# Fitting a minibinder to a bacterial rubrerythrin-domain protein

The starting design was an 87-residue helical minibinder, set against a bacterial rubrerythrin diiron-binding domain-containing protein. All structures and binding effects described here were computed, not measured.

Target sequence: MRSFWKKFRETGRKDPDEGKGQYGVDYVGVSELMRFNRNLLEARKHERSGIDLYTRFLEEANDERGREMYRKLLEEERRHIRMVEEEIEEHKKQGCWS

Starting binder sequence: MTEEEEFSRDLREALPQIVRIAGGEPANYAPIRRLADGGEATASRVADAVIEEGLLDPFVAAFKRTRDPEVRKVIYSTIVAVREKLQ

Computed backbone of the complex, before any changes:
């Protein structure tokens, strides 16, 4: 196929504002944004695993001291997952999530 | 009009607008938003075209220059698909 688009391949390359956070978010670049999104997915998976773990400990416990500790741990994991999910939602709002 | 013909029309209309965004020019977002209606499968097909025509740099530049979330979603998902295909 003959390429009509060849003349546009360098359009926007070396934008003078590149690296300055010019379009409403302070991103270092698209590659770093993609890494951040992957890290958010991994963090969410990790926090979900922690929630599952402490839920199981709580269900299996036969003493109140253990249950009290597992409730505290579970509360912290739930707080952490909310932080991660809020960041993911902000990325979606900005059209930066895939 | 078939789905294939509709996609080809939308792509043909959207690519010049994305290039205009990349160059800092005013652009018509309507054809770009029509591509968004196709979801992940559309991103893969747009990415094929971007790879074939070598348009990754314009897509990156356009992403940096527009604040429209729907247009950004199309461009970002295409960039992601390009990177995955080139691994």
């Amino acid at each position: 196929m003959r390429s009509f688009w060849k003349k546009f391949r360098e359009t926007g390359r070396k934008d003078p504002d590149e690296g300055k956070g010019q379009y409403g978010v302070d991103y270092v670049g698209v590659s770093e944004l993609m890494r951040f999104n992957r890290n958010l997915l991994e963090a969410r998976k990790h926090e979900r695993s922690g929630i599952d773990l402490y839920t199981r400990f709580l269900e299996e416990a036969n003493d109140e001291r253990g249950r009290e500790m597992y409730r505290k741990l579970l509360e912290e994991e739930r707080r952490h997952i909310r932080m991660v999910e809020e960041e993911i939602e902000e990325h979606k709002k900005q059209g930066c999530w895939s | 009009m078939t789905e294939e013909e509709e996609f080809s029309r939308d792509l043909r209309e959207a690519l010049p607008q994305i290039v205009r965004i990349a160059g800092g020019e005013p652009a018509n977002y309507a054809p770009i938003r029509r591509l968004a209606d196709g979801g992940e499968a559309t991103a893969s097909r747009v990415a094929d075209a971007v790879i074939e025509e070598g348009l990754l740099d314009p897509f990156v530049a356009a992403f940096k220059r527009t604040r429209d979330p729907e247009v950004r979603k199309v461009i970002y998902s295409t960039i992601v698909a390009v990177r995955e295909k080139l691994q």

On the binder's fifth helix, Tyr76 nestled among the target's Leu33, Met34 and C-terminal tail, while Arg72 reached the target backbone at Gln94. From the fourth helix, binder Phe63 leaned on target Val30, Leu33 and Cys96, and binder Asp57 and Arg65 formed salt bridges with target Arg13 and Asp15, respectively. The binder's first helix rested against target Trp5 and Phe8.

## Around the target's C-terminal tail

For the Arg72→Trp design, the predicted affinity declined sharply. Arginine had hydrogen-bonded to the backbone of target Gln94 and lain against Gly95. With tryptophan, the binder could not be placed reliably on the target, so the new contacts are unknown. A rigid, neutral ring may be a poor substitute for a flexible, positive side chain here.

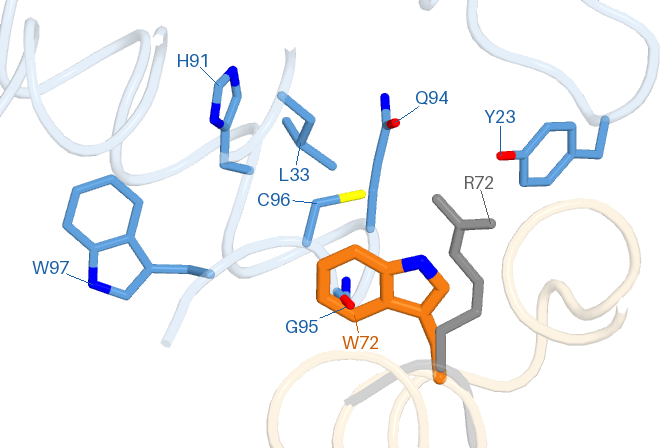
Arg72→Trp laid onto the earlier pose, with the old side chain gray, the new one orange and target residues, including Gln94, Gly95 and Cys96, blue. Only one of the repeated predictions is pictured each time, with dashes for its possible hydrogen bonds; some don't hold up in repeat predictions, and the text doesn't count them.

Owing to Tyr76→Phe, the modelled complex strengthened. Removing the hydroxyl cost a hydrogen bond to target Asn37, but the ring kept its place among Leu33, Met34, Cys96, Trp97 and Ser98. The binder shifted: its Asp57 gained a hydrogen bond to target Tyr27, its Val60 met target Val25, and its Pro16 left target Trp5. A plain aromatic ring may suit this largely nonpolar pocket better. This became the working design.

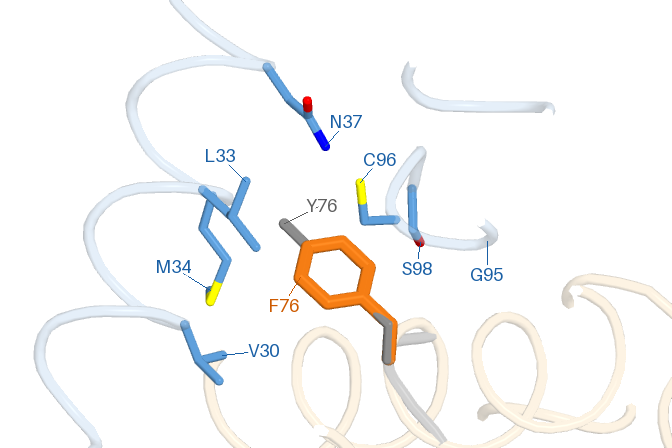
Tyr76→Phe among target Leu33, Met34, Asn37 and Cys96, with the old binder laid onto the new pose.

Phe76→Arg gave what was predicted to be a far poorer binder than the working design. No dependable arrangement of the complex emerged. The likely problem was putting a charge where the ring had covered target Leu33, Met34 and Trp97.

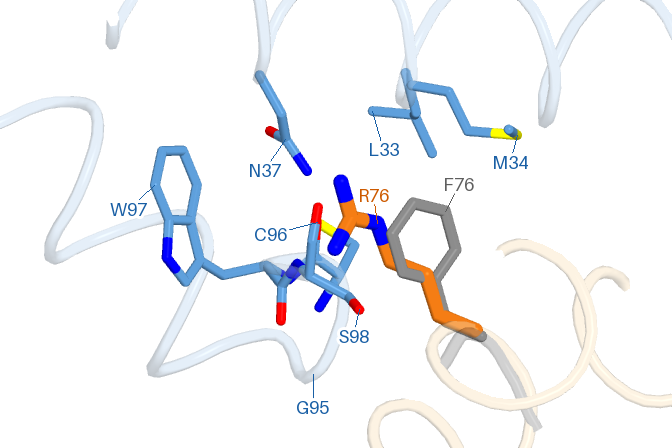
Phe76→Arg laid onto the earlier pose, beside target Leu33, Met34 and Trp97.

The computed interface after Phe63→Arg was much less stable. Arginine still touched target Val30 and hydrogen-bonded to the backbone of Val28, but gave up Leu33 and Cys96. The binder moved, gaining a salt bridge from its Arg67 to target Asp26 while losing contacts with target Val25 and Tyr27. The new polar bonds apparently could not repay the lost nonpolar packing.

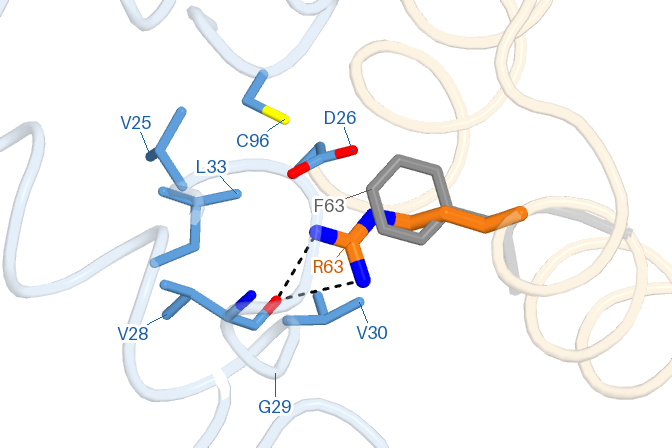
Phe63→Arg in the new pose, near target Val28, Val30, Leu33 and Cys96.

## Along the binder's fifth helix

What Val71→Gly produced was weaker predicted binding. Neither residue had a lasting contact with the target, yet the binder shifted, and its Asp57 and Val60 lost interactions in the target's Val25 and Tyr27 patch. Glycine tends to destabilize helices, so the damage may have been indirect.

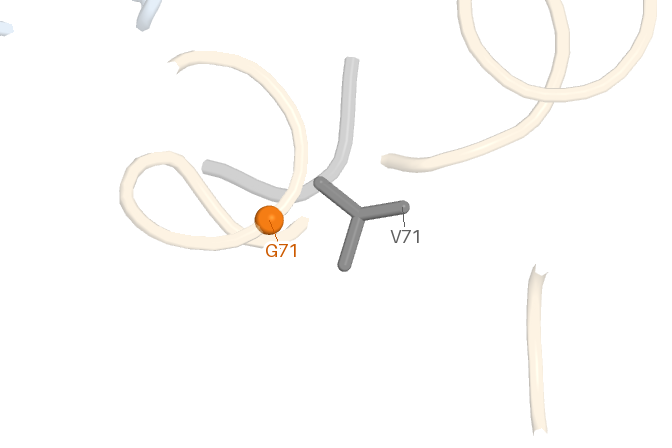
Val71→Gly, with no target residue close enough to be drawn.

Under Leu86→Gly, modelled binding was worse. This position also made no consistent target contact before or after. As the binder moved, its Lys73 met target Gly95, but its Phe63 left target Cys96, its Val60 left target Val25, and its Asp57 lost the hydrogen bond to target Tyr27. A looser helix end is one possible cause.

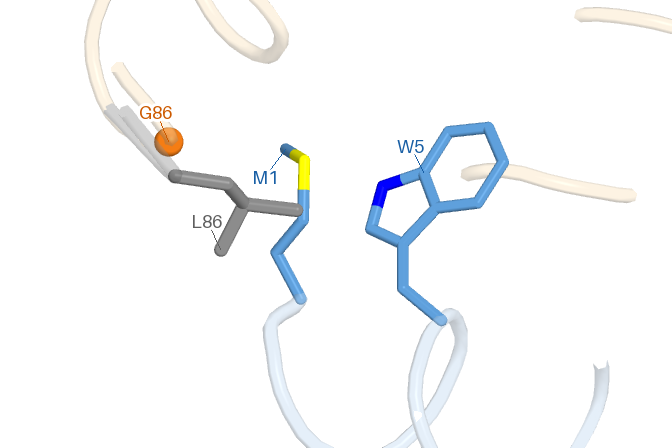
Leu86→Gly, shown with target Met1 and Trp5.

For Phe63→Val + Val80→Met + Leu86→Gly, the expected affinity declined. Valine at 63 only grazed target Phe8 and Val30, where the ring had covered Val30, Leu33 and Cys96. Methionine at 80 kept the same target partners, Met34 and Ser98. Binder Arg72 gained contact with target Cys96 but came near the like charge of target Arg9. The glycine had already been unfavorable alone, so the lost ring cannot simply take the blame.

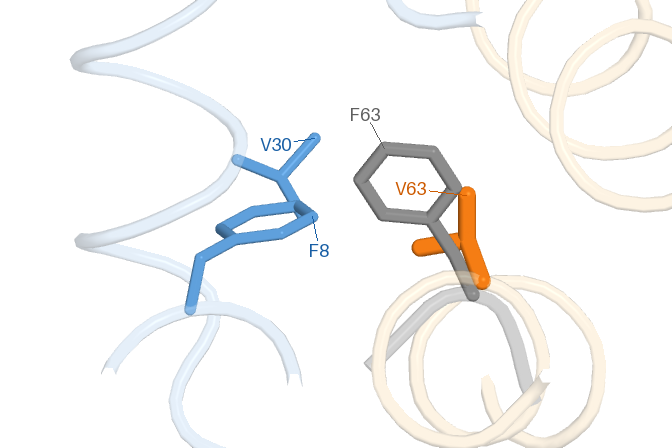
Phe63→Val in the new pose, with target Phe8 and Val30.

Owing to Arg72→Glu + Ile79→Arg + Leu86→Phe, the complex was predicted to weaken greatly, and its geometry was left uncertain. The changes reversed the charge beside target Gln94, put a charge where isoleucine had brushed target Val30, and enlarged a residue with no regular target partner. Any of them could have contributed.

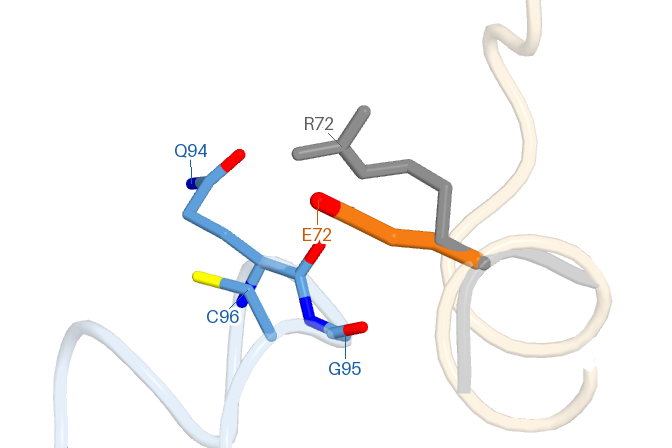
Arg72→Glu laid onto the earlier pose, next to target Gln94, Gly95 and Cys96.

Arg83→Leu left the binder on par with the working design in the predictions. Arginine had rested on target Met34, and leucine kept that contact while adding Phe4 and Trp5. The extra nonpolar contact brought no evident gain, and the change was not carried forward.

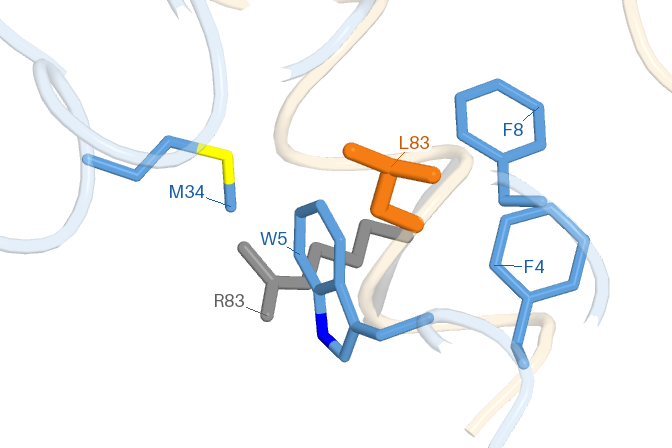
Arg83→Leu in the new pose, among target Phe4, Trp5, Phe8 and Met34.

## The surfaces around target Tyr27 and Met34

After Asp57→Trp, the modelled interface was far less stable. Aspartate had sat against target Val25 and hydrogen-bonded to Tyr27, whereas tryptophan merely skimmed Lys14 and Asp15. In the shifted complex, binder Val60 lost target Val25 and binder Phe76 lost target Met34. A small hydrogen-bond acceptor seems to fit this spot better than a bulky ring.

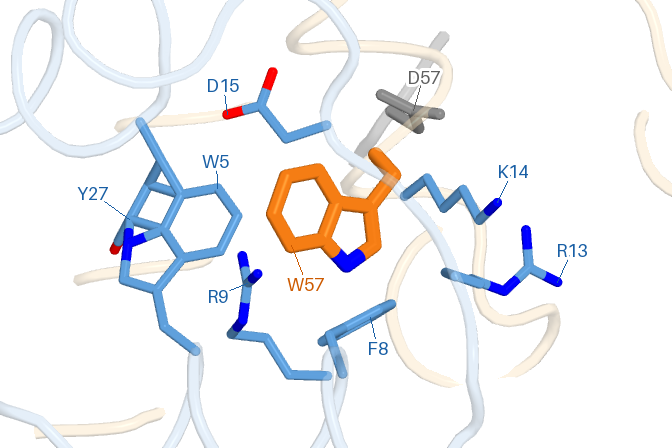
Asp57→Trp, with target residues including Lys14, Asp15 and Tyr27.

Phe76→Thr produced much weaker predicted binding, with no trustworthy placement of the binder. Threonine is probably too short and polar to fill the space between target Leu33, Met34 and the tail. Together with the arginine result, this suggested a preference for an aromatic ring.

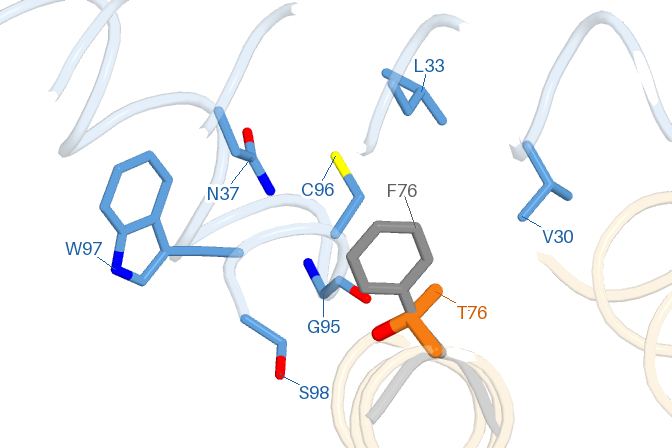
Phe76→Thr laid onto the earlier pose, near target Leu33, Cys96, Trp97 and Ser98.

Under Leu56→Trp + Arg72→Leu + Phe76→Thr, computed binding was far worse. The original residues had engaged target Tyr27, the Gln94 backbone and the pocket beside Met34, respectively, but the new complex was too uncertain to read. Threonine at 76 had caused a large drop alone, so this design said little about the other two changes.

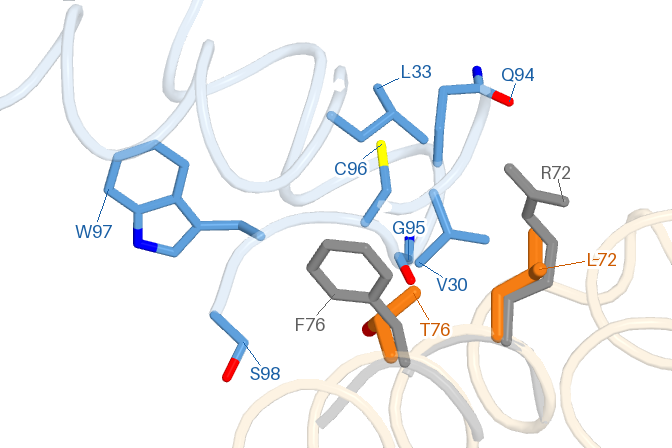
Phe76→Thr and Arg72→Leu laid onto the earlier pose, with target Leu33, Gln94, Gly95 and Trp97.

For Val80→Met on its own, the predicted affinity fell. Both side chains lay against target Met34 and Ser98, and binder Ile79 even gained a contact with target Met34. These contacts do not explain the decline, though a long, flexible methionine may cost more to hold in place than a compact valine.

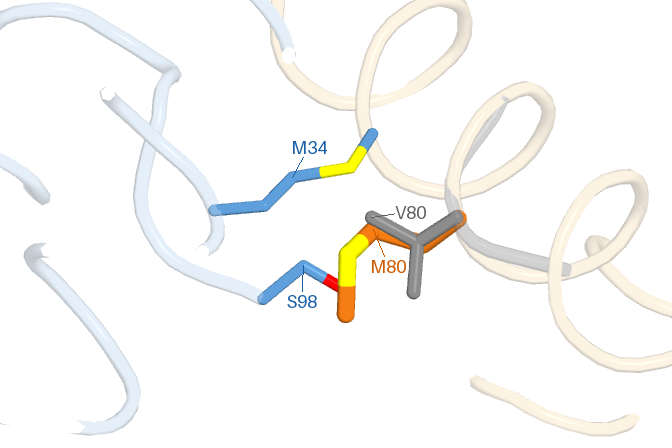
Val80→Met in the new pose, beside target Met34 and Ser98.

With Arg83→Asn, the complex was predicted to strengthen. Asparagine touched target Met34 just as arginine had, so the contacts offer no clear reason why the shorter, neutral side chain did better. It joined Phe76 in the working design.

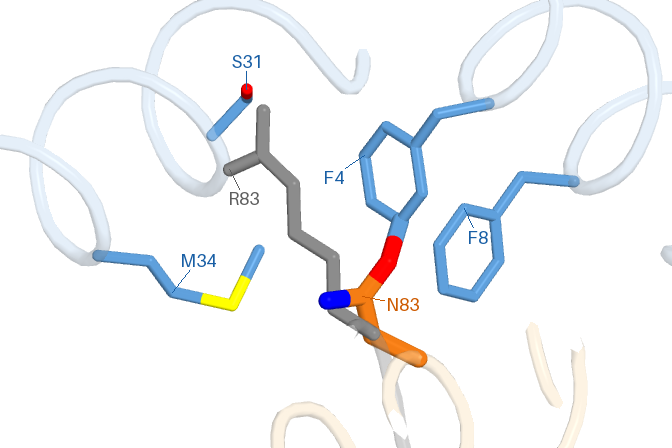
Arg83→Asn, with target Phe4, Phe8, Ser31 and Met34.

Glu53→Gly + Lys64→Asn + Asn83→Pro gave what was expected to be a better binder than the working design. Position 53 had no persistent target contact either way, and asparagine at 64 preserved lysine's hydrogen bond to the backbone of target Asp26. Position 83 traded target Met34 for Phe4 and Phe8. Proline's ring often sits well against aromatic side chains, which may have helped, but none of these changes was tested alone. All three were carried forward.

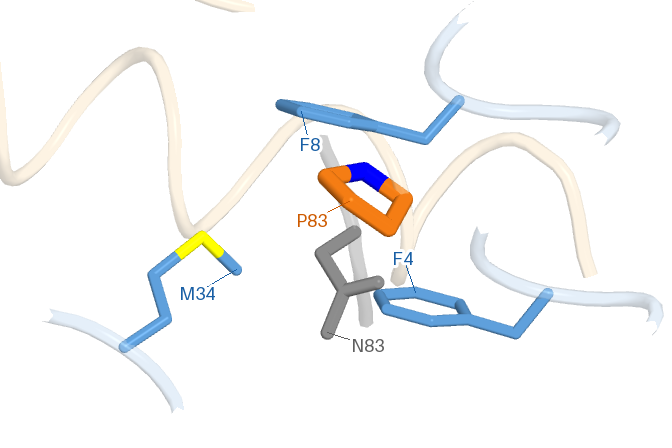
Asn83→Pro, with target Phe4, Phe8 and Met34.

## Where the fourth and fifth helices meet the target's loops

When Phe63→Arg was made in this updated working design, the predicted interface was much less stable. Arginine made only glancing contact with target Val30, Leu33 and Cys96, where the ring had been seated. Binder Arg72 and Lys73 also lost their hydrogen bonds to the target backbone at Gln94 and Gly95. Arginine had now fared badly in two backgrounds, suggesting that this patch needs nonpolar packing.

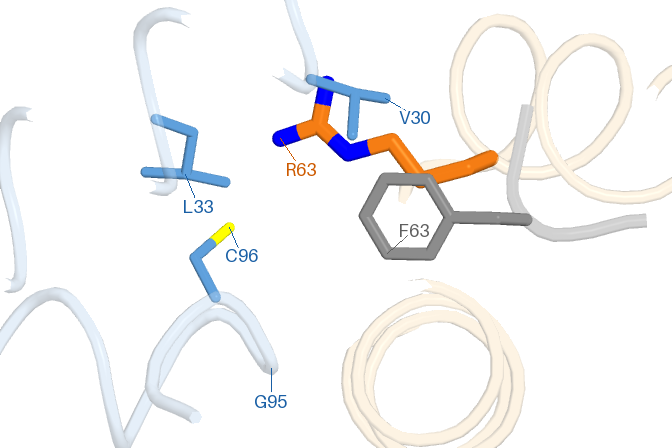
Phe63→Arg, with target Val30, Leu33, Gly95 and Cys96.

What Pro58→Leu + Pro69→Tyr + Pro83→Val produced was far weaker modelled binding. Position 58 lost target Tyr23, tyrosine at 69 firmed up a faint contact with target Gln94, and position 83 moved from target Phe4 and Phe8 to Met34. The binder's first helix picked up target Phe4 and Trp5, while its Leu56 and Asp57 let go of target Phe8 and Val25. Replacing three prolines may have relaxed the backbone enough to permit this shift, but their separate roles are unknown.

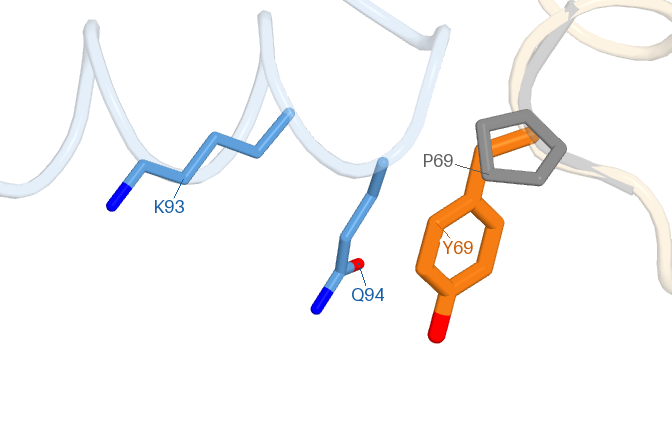
Pro69→Tyr in the new pose, beside target Lys93 and Gln94.

Under Leu55→Glu + Leu56→Arg + Asp57→Leu, predicted binding was much worse. Position 55 gained a backbone hydrogen bond with target Tyr23, but positions 56 and 57 lost their hold on target Phe8, Val25 and Tyr27. As the binder slid, its Val60 left target Tyr27, its Phe63 left target Leu33, and its Asn64 switched from the backbone of target Asp26 to that of Gly24. Swapping the nonpolar and charged characters of 56 and 57 plausibly spoiled the fit, though no single change was isolated.

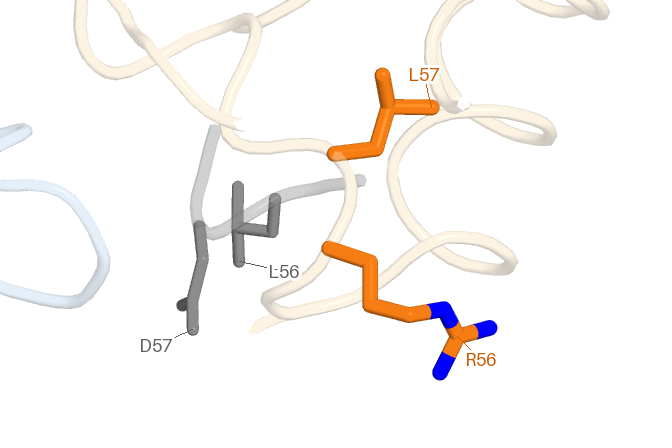
Asp57→Leu and Leu56→Arg in the new pose, with no target residue close enough to be drawn.

For the Arg72→Lys design, the computed affinity held steady. Lysine stayed against target Gly95 but lost the hydrogen bond to the Gln94 backbone, while binder Pro69 settled against target Gln94. That bond therefore seems dispensable, and a long, positive side chain may be what matters. The working design kept arginine.

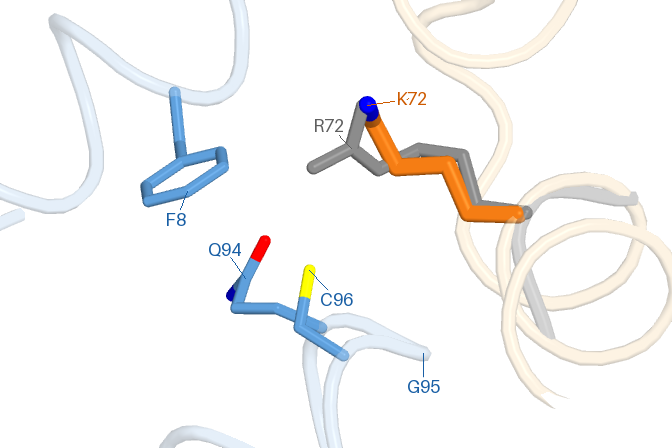
Arg72→Lys in the new pose, near target Gln94, Gly95 and Cys96.

## What this target wants from a binder

The best design overall differed from the start by Glu53→Gly + Lys64→Asn + Tyr76→Phe + Arg83→Pro. It was predicted to bind far better than the starting design, with a confidently modelled interface.

Final binder sequence: MTEEEEFSRDLREALPQIVRIAGGEPANYAPIRRLADGGEATASRVADAVIEGGLLDPFVAAFNRTRDPEVRKVIFSTIVAVPEKLQ

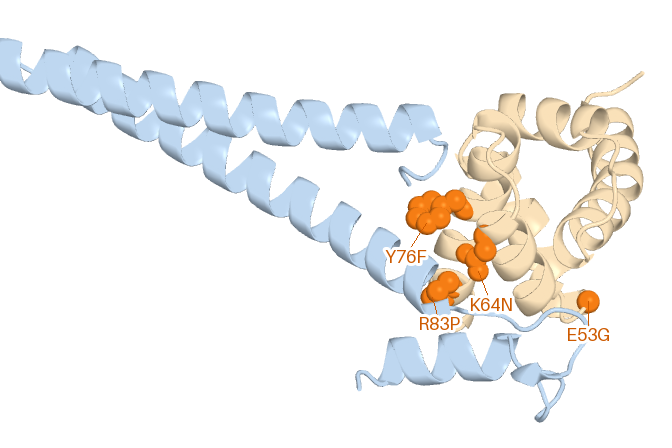
The whole final complex, with the target pale blue, the binder pale orange and the side chains that differ from the start as orange spheres.

The predictions favor an aromatic center, with binder Phe63 and Phe76 covering the surface formed by target Val30, Leu33, Met34 and the C-terminal tail. Beside it, they favor a flexible, positive side chain at binder position 72, either arginine or lysine, lying against target Gly95.

Around target Val25 and Tyr27, the favored arrangement combines nonpolar binder residues, Leu56 and Val60, with a small hydrogen-bond acceptor, Asp57. At binder position 80, compact valine was preferred to methionine. Position 83 was more tolerant: leucine matched arginine, asparagine improved on it, and proline, facing target Phe4 and Phe8, belonged to the best combination.

The predictions argue against arginine at either aromatic position, threonine at 76, and tryptophan at 57 or 72. They also disfavor glycine at binder positions 71 and 86, where a side chain may support the interface by steadying the helix that carries it.